# Shaping a nanobody against a YwqK family antitoxin

The target is a YwqK family antitoxin, or possibly one domain of it, from a Marinimicrobia bacterium. Its site combines strands bearing aromatic side chains with loops rich in asparagine and glycine.

Target sequence: MTVQKFVRENQYDGIIKVHYSDSQLKSMRKYSNGKKYGKHEGWWPNGNKRYTYYFKEDQSVGQHFQWHSNGQLFSLKNFKNGLESGEQKAWDQNGNLMYKYIYHDGRKYGIQGSVVCNGMNELAEQN

Starting nanobody: QVQLVESGGGLVQPGRSLRLSCAASGYSIDPFISAWYRQAPGKQRELVASINVNGRTNYADSVKGRFTISRDNGKNTVYLQMNSLKPEDTAVYYCNVGRNEYWGQGTQVTVSS

In silico complex, binder last:
């Protein structure tokens, strides 16, 4: 919380590292002129990777990853100019695919590959 | 579309080495945990080795010091170097990426005099 205020108010240029306690790294984030840019990384207390994000002028770009604390991939999201673009996937702690969405021409498609919101309220339906 | 293909299995004498390879196609293995499992006849499938995104590895006690998991992201391939093989290592070895997400078909390793 205070880190974001410091960065913006000071037009910060550089890398900010945050630690859990001793020397165990929690996050490493890069800023230019008070805006996020480049690779941002975070780790769980057990040292496993927690996230990898990419930014350009505070906007999400490229592939963003999040992991469960057990090392399994939790989320893969694709971004272009701060917006989700292309395939978005999430997995549970056992590696079972929970969700898959594709953004195409501003529309969101589920696993069935149709129109935005198709099946969004049908997560409880039977196969 | 998405495939994991194991190779490198075979019949070898005790004390010899084998190197298993698992080539992935249709997706990048980079963000996934990778693992090798094995299943001997009449036994449950067991974890042999795993490697996470950080490069942190875990091994079954029965293979520590003899087996090494590694991966080459440029070749999209996971390896298991198996040294000092014992008859107890005889099993079908399975490549796994993303825990329950992707599995190979398995490759037989037989260690016998």
């Amino acid at each position: 919380m205070t880190v974001q205020k410091f960065v913006r108010e000071n037009q910060y240029d550089g890398i900010i590292k945050v630690h859990y306690s001793d020397s165990q790294l929690k996050s490493m984030r890069k800023y230019s002129n008070g805006k996020k840019y480049g690779k941002h990384e975070g780790w769980w207390p057990n040292g496993n990777k927690r996230y990898t994000y990419y930014f350009k002028e505070d906007q999400s770009v490229g592939q963003h990853f999040q992991w469960h604390s057990n090392g399994q991939l939790f989320s893969l999201k694709n971004f272009k100019n701060g917006l989700e673009s292309g395939e978005q996937k999430a997995w549970d702690q056992n590696g079972n695919l929970m969700y898959k969405y594709i953004y195409h021409d501003g529309r969101k498609y589920g696993i069935q590959g149709s129109v935005v919101c198709n099946g969004m309220n049908e997560l409880a339906e039977q196969n | 579309q998405v495939q994991l293909v194991e190779s490198g299995g075979g019949l070898v004498q005790p004390g010899r080495s084998l190197r298993l390879s698992c080539a992935a196609s249709g997706y990048s293995i980079d963000p996934f945990i990778s693992a090798w499992y094995r299943q001997a006849p009449g036994k449950q499938r067991e974890l042999v080795a795993s490697i996470n995104v950080n490069g942190r590895t875990n091994y079954a006690d029965s293979v520590k010091g003899r087996f090494t998991i590694s991966r080459d992201n440029g070749k999209n391939t996971v390896y298991l170097q198996m040294n000092s093989l014992k008859p107890e290592d005889t099993a079908v070895y399975y490549c796994n990426v993303g825990r329950n997400e992707y599995w190979g078909q398995g490759t037989q390793v037989t260690v016998s005099s």

All structures and binding effects here are computed by a structure prediction model, not measured. Numbering runs sequentially along each chain and follows no antibody scheme. Every swap is in the binder, and each mutant is compared with the parent, the best design so far.

## The binder's CDR loops

What does p.Asn52Val do in CDR2, where the asparagine hydrogen-bonds to target Asn48?

Result: A predicted gain, and this mutant becomes the parent. Val52 rests against target Gly71, suggesting that compact nonpolar packing suits this spot better than the hydrogen bond.

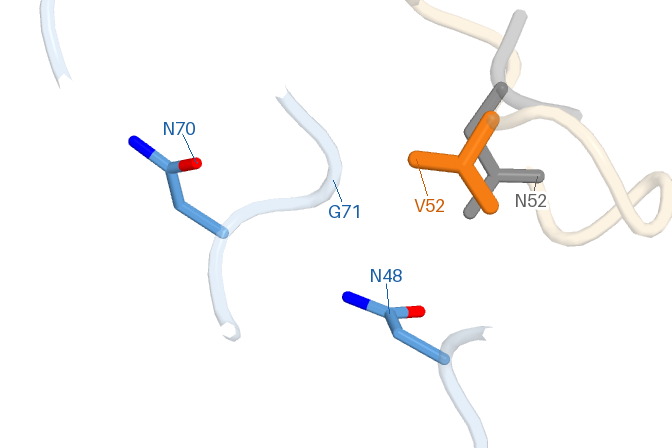
The p.Asn52Val swap, old side chain gray and new orange, with target Asn48, Asn70 and Gly71 in blue. Here and below, any dashes link polar atoms that lie close in one sampled model; the text follows the consensus of the predictions, so the two can differ.

How does p.Asn54Ala/p.Asn100Leu fare? Binder Asn54 bonds to the target's Gly47 backbone and touches Lys49, while Asn100 in CDR3 hydrogen-bonds to target Asn94 and Asn96.

Result: A large predicted loss, with no reliable placement of the binder. Removing the polar side chains may be responsible, but neither swap is tested alone.

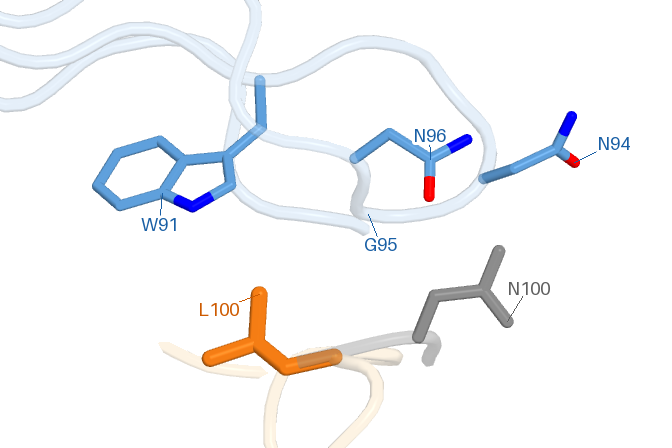
The p.Asn100Leu swap overlaid on the parent's pose, near target Asn94 and Asn96.

What about p.Ser34Leu/p.Arg56Asn/p.Arg99Ile? Ser34 in CDR1 has no steady target contact, Arg56 in CDR2 engages target Asn46 through Asn48, and Arg99 in CDR3 meets target Gln72, Gln93 and Asn94.

Result: The set is predicted to be helpful and is carried forward. Asn56 hydrogen-bonds to the target's Gly47 backbone and Asn48, Ile99 lies against target Gln72 and Asn94, and Leu34 stays out of contact. Shorter side chains may fit these loops better than arginines, though no single swap can be credited.

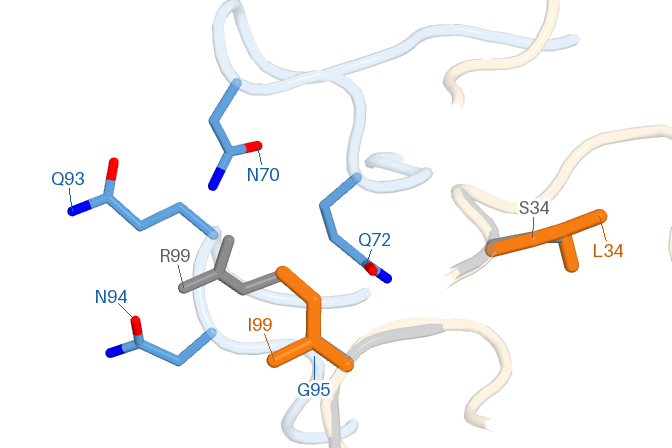
The p.Ser34Leu/p.Arg99Ile swaps, with target Gln72, Gln93 and Asn94.

What happens with p.Ile99Gln, replacing the isoleucine that touches target Gln72 and Asn94?

Result: A predicted loss, despite new hydrogen bonds to the target's Gln72 and Gln93 backbone. These may not repay the cost of stripping water from the amide.

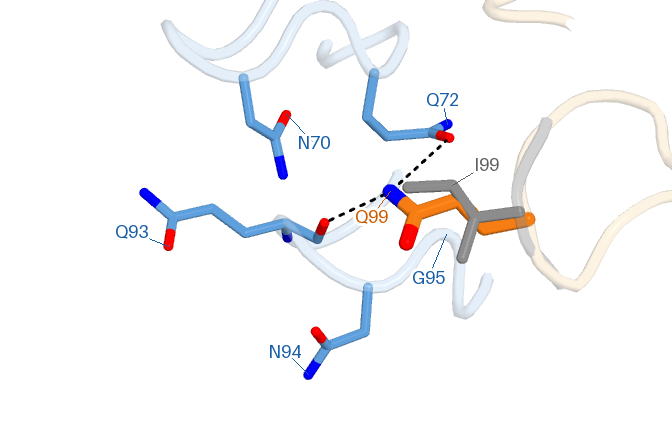
The p.Ile99Gln swap beside target Gln72, Gln93 and Asn94.

How does p.Ile33Ala/p.Ile99Leu/p.Asn100Gln compare? Ile33 in CDR1 touches target Gly71 and Gln72, Ile99 meets target Gln72 and Asn94, and Asn100 contacts target Gly95 and Asn96.

Result: It is predicted to destabilize the complex. Ala33 loses target Gly71, while Gln100 bonds to the target backbone. Leu99 moves onto target Trp91, perhaps displacing binder Phe32 and Glu101, which both lose that contact.

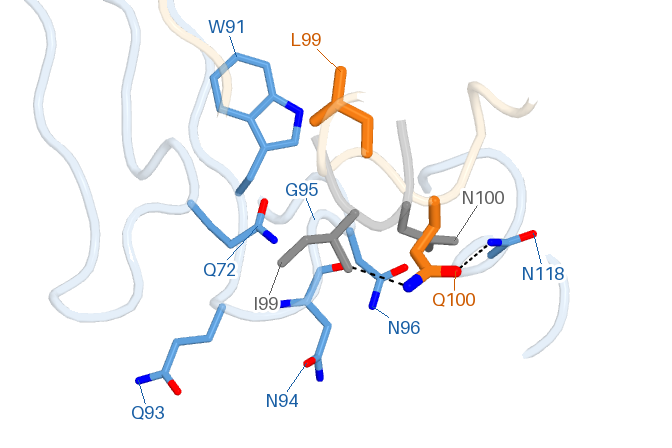
The p.Ile99Leu/p.Asn100Gln swaps near target Trp91, Asn94 and Asn96.

What follows from p.Asn56Gln/p.Asn100Glu? Asn56 bonds to target Gly47 and Asn48, and Asn100 to target Asn96.

Result: A large predicted loss, leaving the binding mode uncertain. Longer side chains may overshoot their partners, and the added charge could also matter.

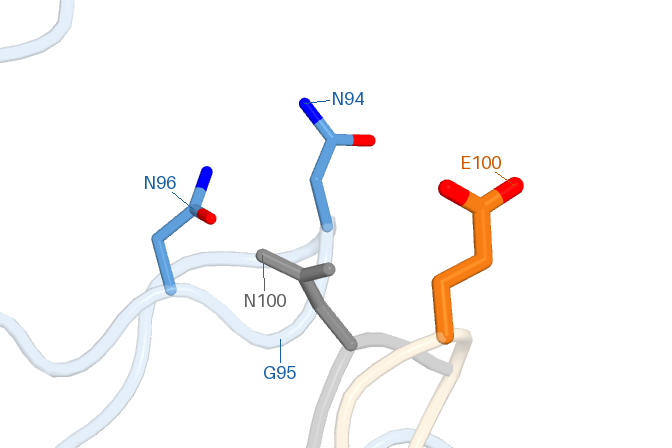
The p.Asn100Glu swap superimposed on the parent's pose, near target Asn94, Gly95 and Asn96.

What does p.Val52Tyr/p.Gly98Gln/p.Ile99Ser change? Val52 touches target Asn48 and Gly71, Gly98 in CDR3 grazes target Gln72 and Gly95, and Ile99 leans on target Gln72 and Asn94.

Result: The mutant is predicted to be very harmful. Tyr52 keeps target Gly71, Gln98 reaches target Leu73 and Trp91, and Ser99 bonds to the target's Asn94 backbone. Binder Val53 and Asn54 lose contacts, however, so added bulk may be shifting CDR2.

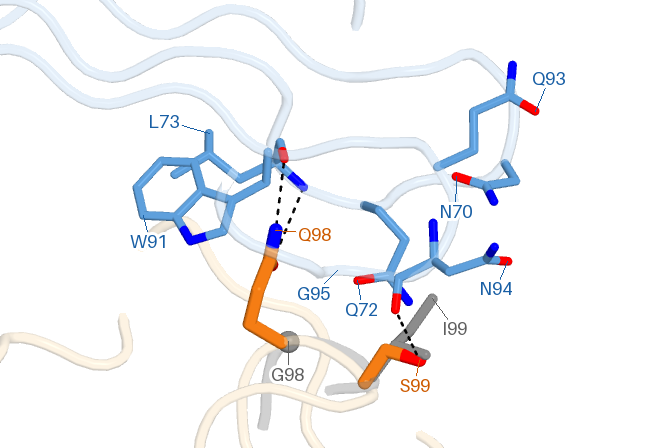
The p.Gly98Gln/p.Ile99Ser swaps among target Leu73, Trp91 and Asn94.

## CDR2 and the surface around target Asn48 and Trp67

What does p.Asn56Ser do where the asparagine bonds to the target's Gly47 backbone and Asn48?

Result: A predicted loss. Ser56 only brushes target Asn48 and is probably too short to keep those bonds.

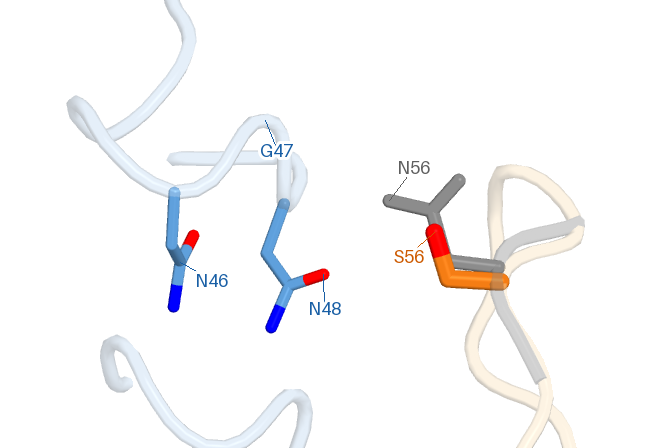
The p.Asn56Ser swap beside target Asn46, Gly47 and Asn48.

What about p.Val53Trp/p.Gly98Asn? Val53 sits against target Lys49 and Trp67, while Gly98 skims target Gln72 and Gly95.

Result: The pair is predicted to destabilize the complex severely, and no dependable pose emerges. Tryptophan may be too large here, although the other swap could contribute.

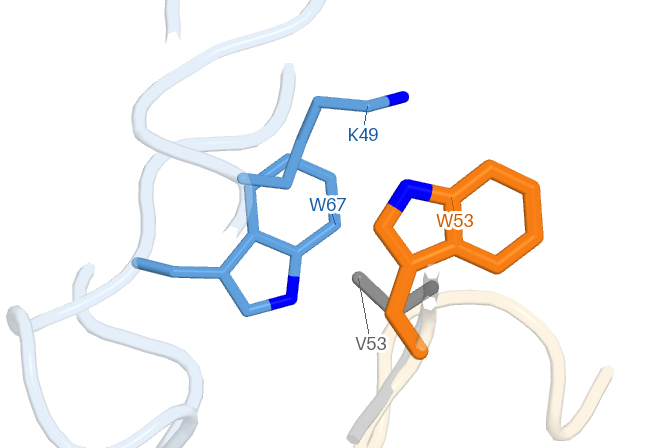
The p.Val53Trp swap with target Lys49 and Trp67.

How does p.Val53Leu alone affect that same contact with target Lys49 and Trp67?

Result: A large predicted loss. Leu53 keeps target Trp67 but loses Lys49, whose backbone also loses its bond to binder Asn54. The space seems closely matched to valine.

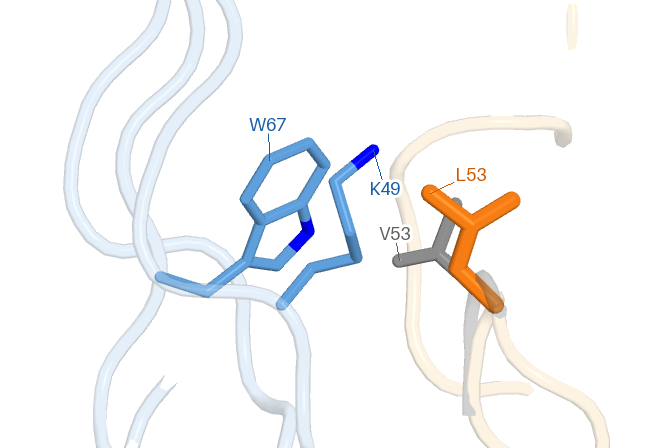
The p.Val53Leu swap with target Lys49 and Trp67.

What comes of p.Asn56His/p.Gly98Ser? Asn56 hydrogen-bonds to target Gly47 and Asn48, and Gly98 makes only glancing contact with target Gln72 and Gly95.

Result: The pair is predicted to stabilize the complex and enters the parent. His56 lies on target Gly47 while bonding to Asn48, Ser98 bonds to target Gln72, and binder Asn100 regains its backbone pairing with target Asn94. Either swap, or both, could supply the benefit.

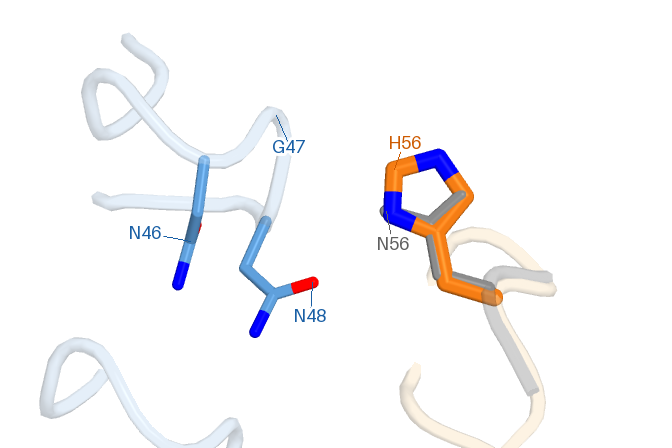
The p.Asn56His swap beside target Asn46, Gly47 and Asn48.

## CDR3 and the surface around target Trp91

How does p.Glu101Leu/p.Tyr102Glu fare? Glu101 touches and hydrogen-bonds to target Trp91, and Tyr102 just reaches target Lys89.

Result: It is predicted to be harmful. Leu101 only grazes target Trp91 and Gly95, and Glu102 finds no steady partner. Leucine cannot accept the tryptophan's hydrogen bond, which may explain the loss.

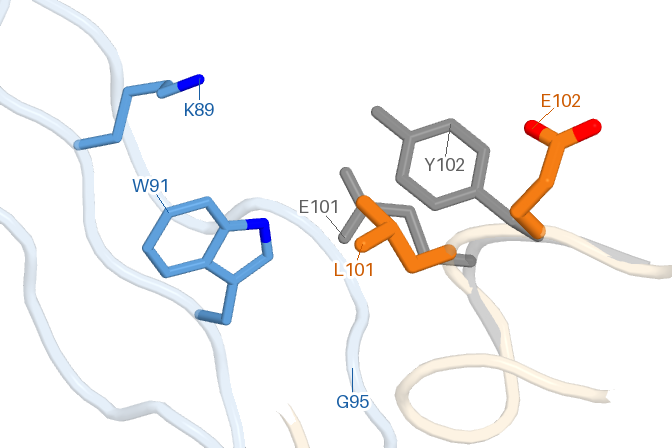
The p.Glu101Leu/p.Tyr102Glu swaps near target Lys89 and Trp91.

What happens with p.His56Met/p.Glu101Asp/p.Tyr102Ile? The old residues contact, respectively, the target's Gly47 and Asn48, its Trp91 and, faintly, its Lys89.

Result: A large predicted loss, without a trustworthy pose to explain it. Methionine lacks histidine's hydrogen-bonding groups, and aspartate may fall short of target Trp91.

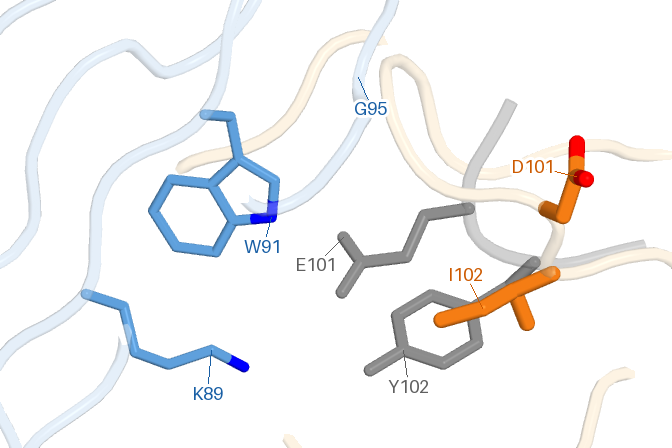
The p.Glu101Asp/p.Tyr102Ile swaps overlaid on the parent's pose, near target Lys89 and Trp91.

## Around target Gly71 and Gln72

What does p.Ser98Gly/p.Ile99Leu do? Ser98 hydrogen-bonds to target Gln72, and Ile99 rests on target Gln72 and Asn94.

Result: A predicted loss. Leu99 keeps both partners, but the serine's bond disappears, as does binder Asn100's backbone pairing with target Asn94. A new salt bridge from binder Glu101 to target Lys89 apparently does not compensate.

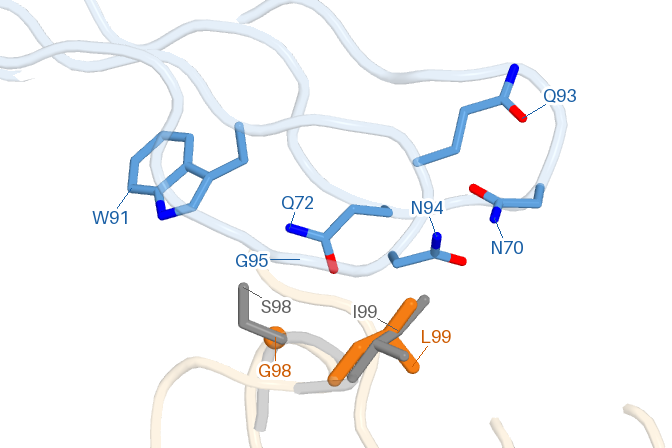
The p.Ser98Gly/p.Ile99Leu swaps near target Gln72, Asn94 and Gly95.

What about p.Val52Phe, where valine lies against target Gly71?

Result: The swap is predicted to be very harmful, and the binder cannot be placed with confidence. As the earlier tyrosine mutant also suggests, an aromatic ring probably crowds this spot.

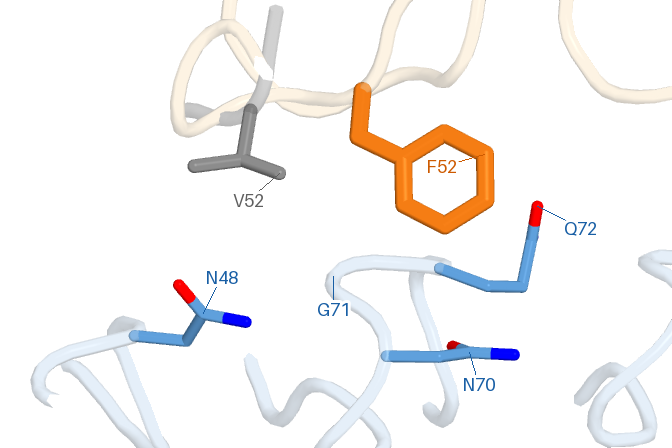
The p.Val52Phe swap near target Asn48, Gly71 and Gln72.

How does p.Val53Ile/p.His56Gly/p.Ser98Tyr compare? Val53 touches target Lys49 and Trp67, His56 engages target Gly47 and Asn48, and Ser98 bonds to target Gln72.

Result: A large predicted loss, with no convincing arrangement of the complex. Extra bulk at binder positions 53 and 98 and the missing histidine are all plausible causes.

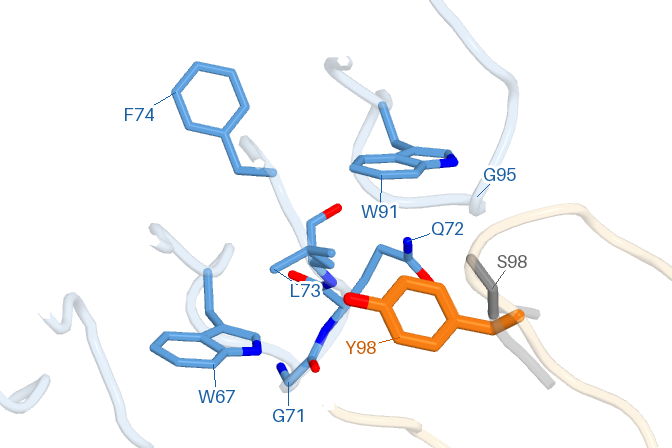
The p.Ser98Tyr swap superimposed on the parent's pose, near target Gln72, Leu73 and Trp91.

## The whole interface

The best design carries p.Ser34Leu/p.Asn52Val/p.Arg56His/p.Gly98Ser/p.Arg99Ile. It shows a large predicted gain over the start, and its interface is modelled with confidence.

Final sequence: QVQLVESGGGLVQPGRSLRLSCAASGYSIDPFILAWYRQAPGKQRELVASIVVNGHTNYADSVKGRFTISRDNGKNTVYLQMNSLKPEDTAVYYCNVSINEYWGQGTQVTVSS

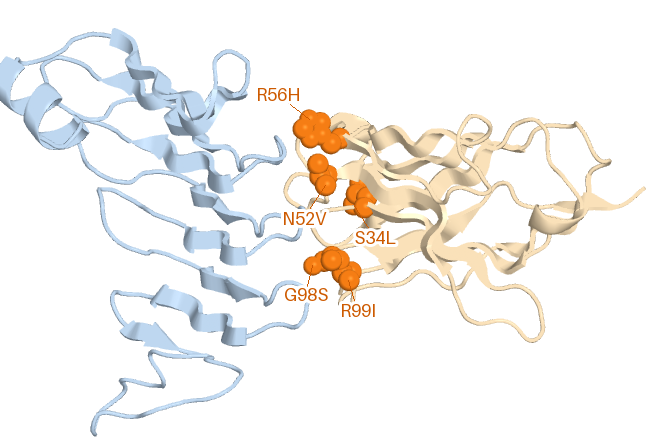
The final complex, target pale blue and binder pale orange, with side chains that differ from the start as orange spheres.

The predictions favor compact nonpolar packing: binder Val52 on target Gly71, Val53 against target Lys49 and Trp67, and Ile99 against target Gln72 and Asn94. In CDR1, Pro31, Phe32 and Ile33 cover target Phe65, Gly71, Gln72, Leu73 and Trp91, though none is tested alone.

They also favor polar groups with the reach to form hydrogen bonds: binder Asn54 and His56 at the target's Gly47 to Lys49 loop, Ser98 at target Gln72, Asn100 at target Asn94, and Glu101 at target Trp91. Most of this evidence comes from combined swaps, so individual contributions remain uncertain.

The predictions argue against aromatic rings at binder position 52, anything larger than valine at 53, serine at 56 and glutamine at 99. On this surface, a new hydrogen bond or salt bridge is no sure predicted gain when existing contacts give way to it.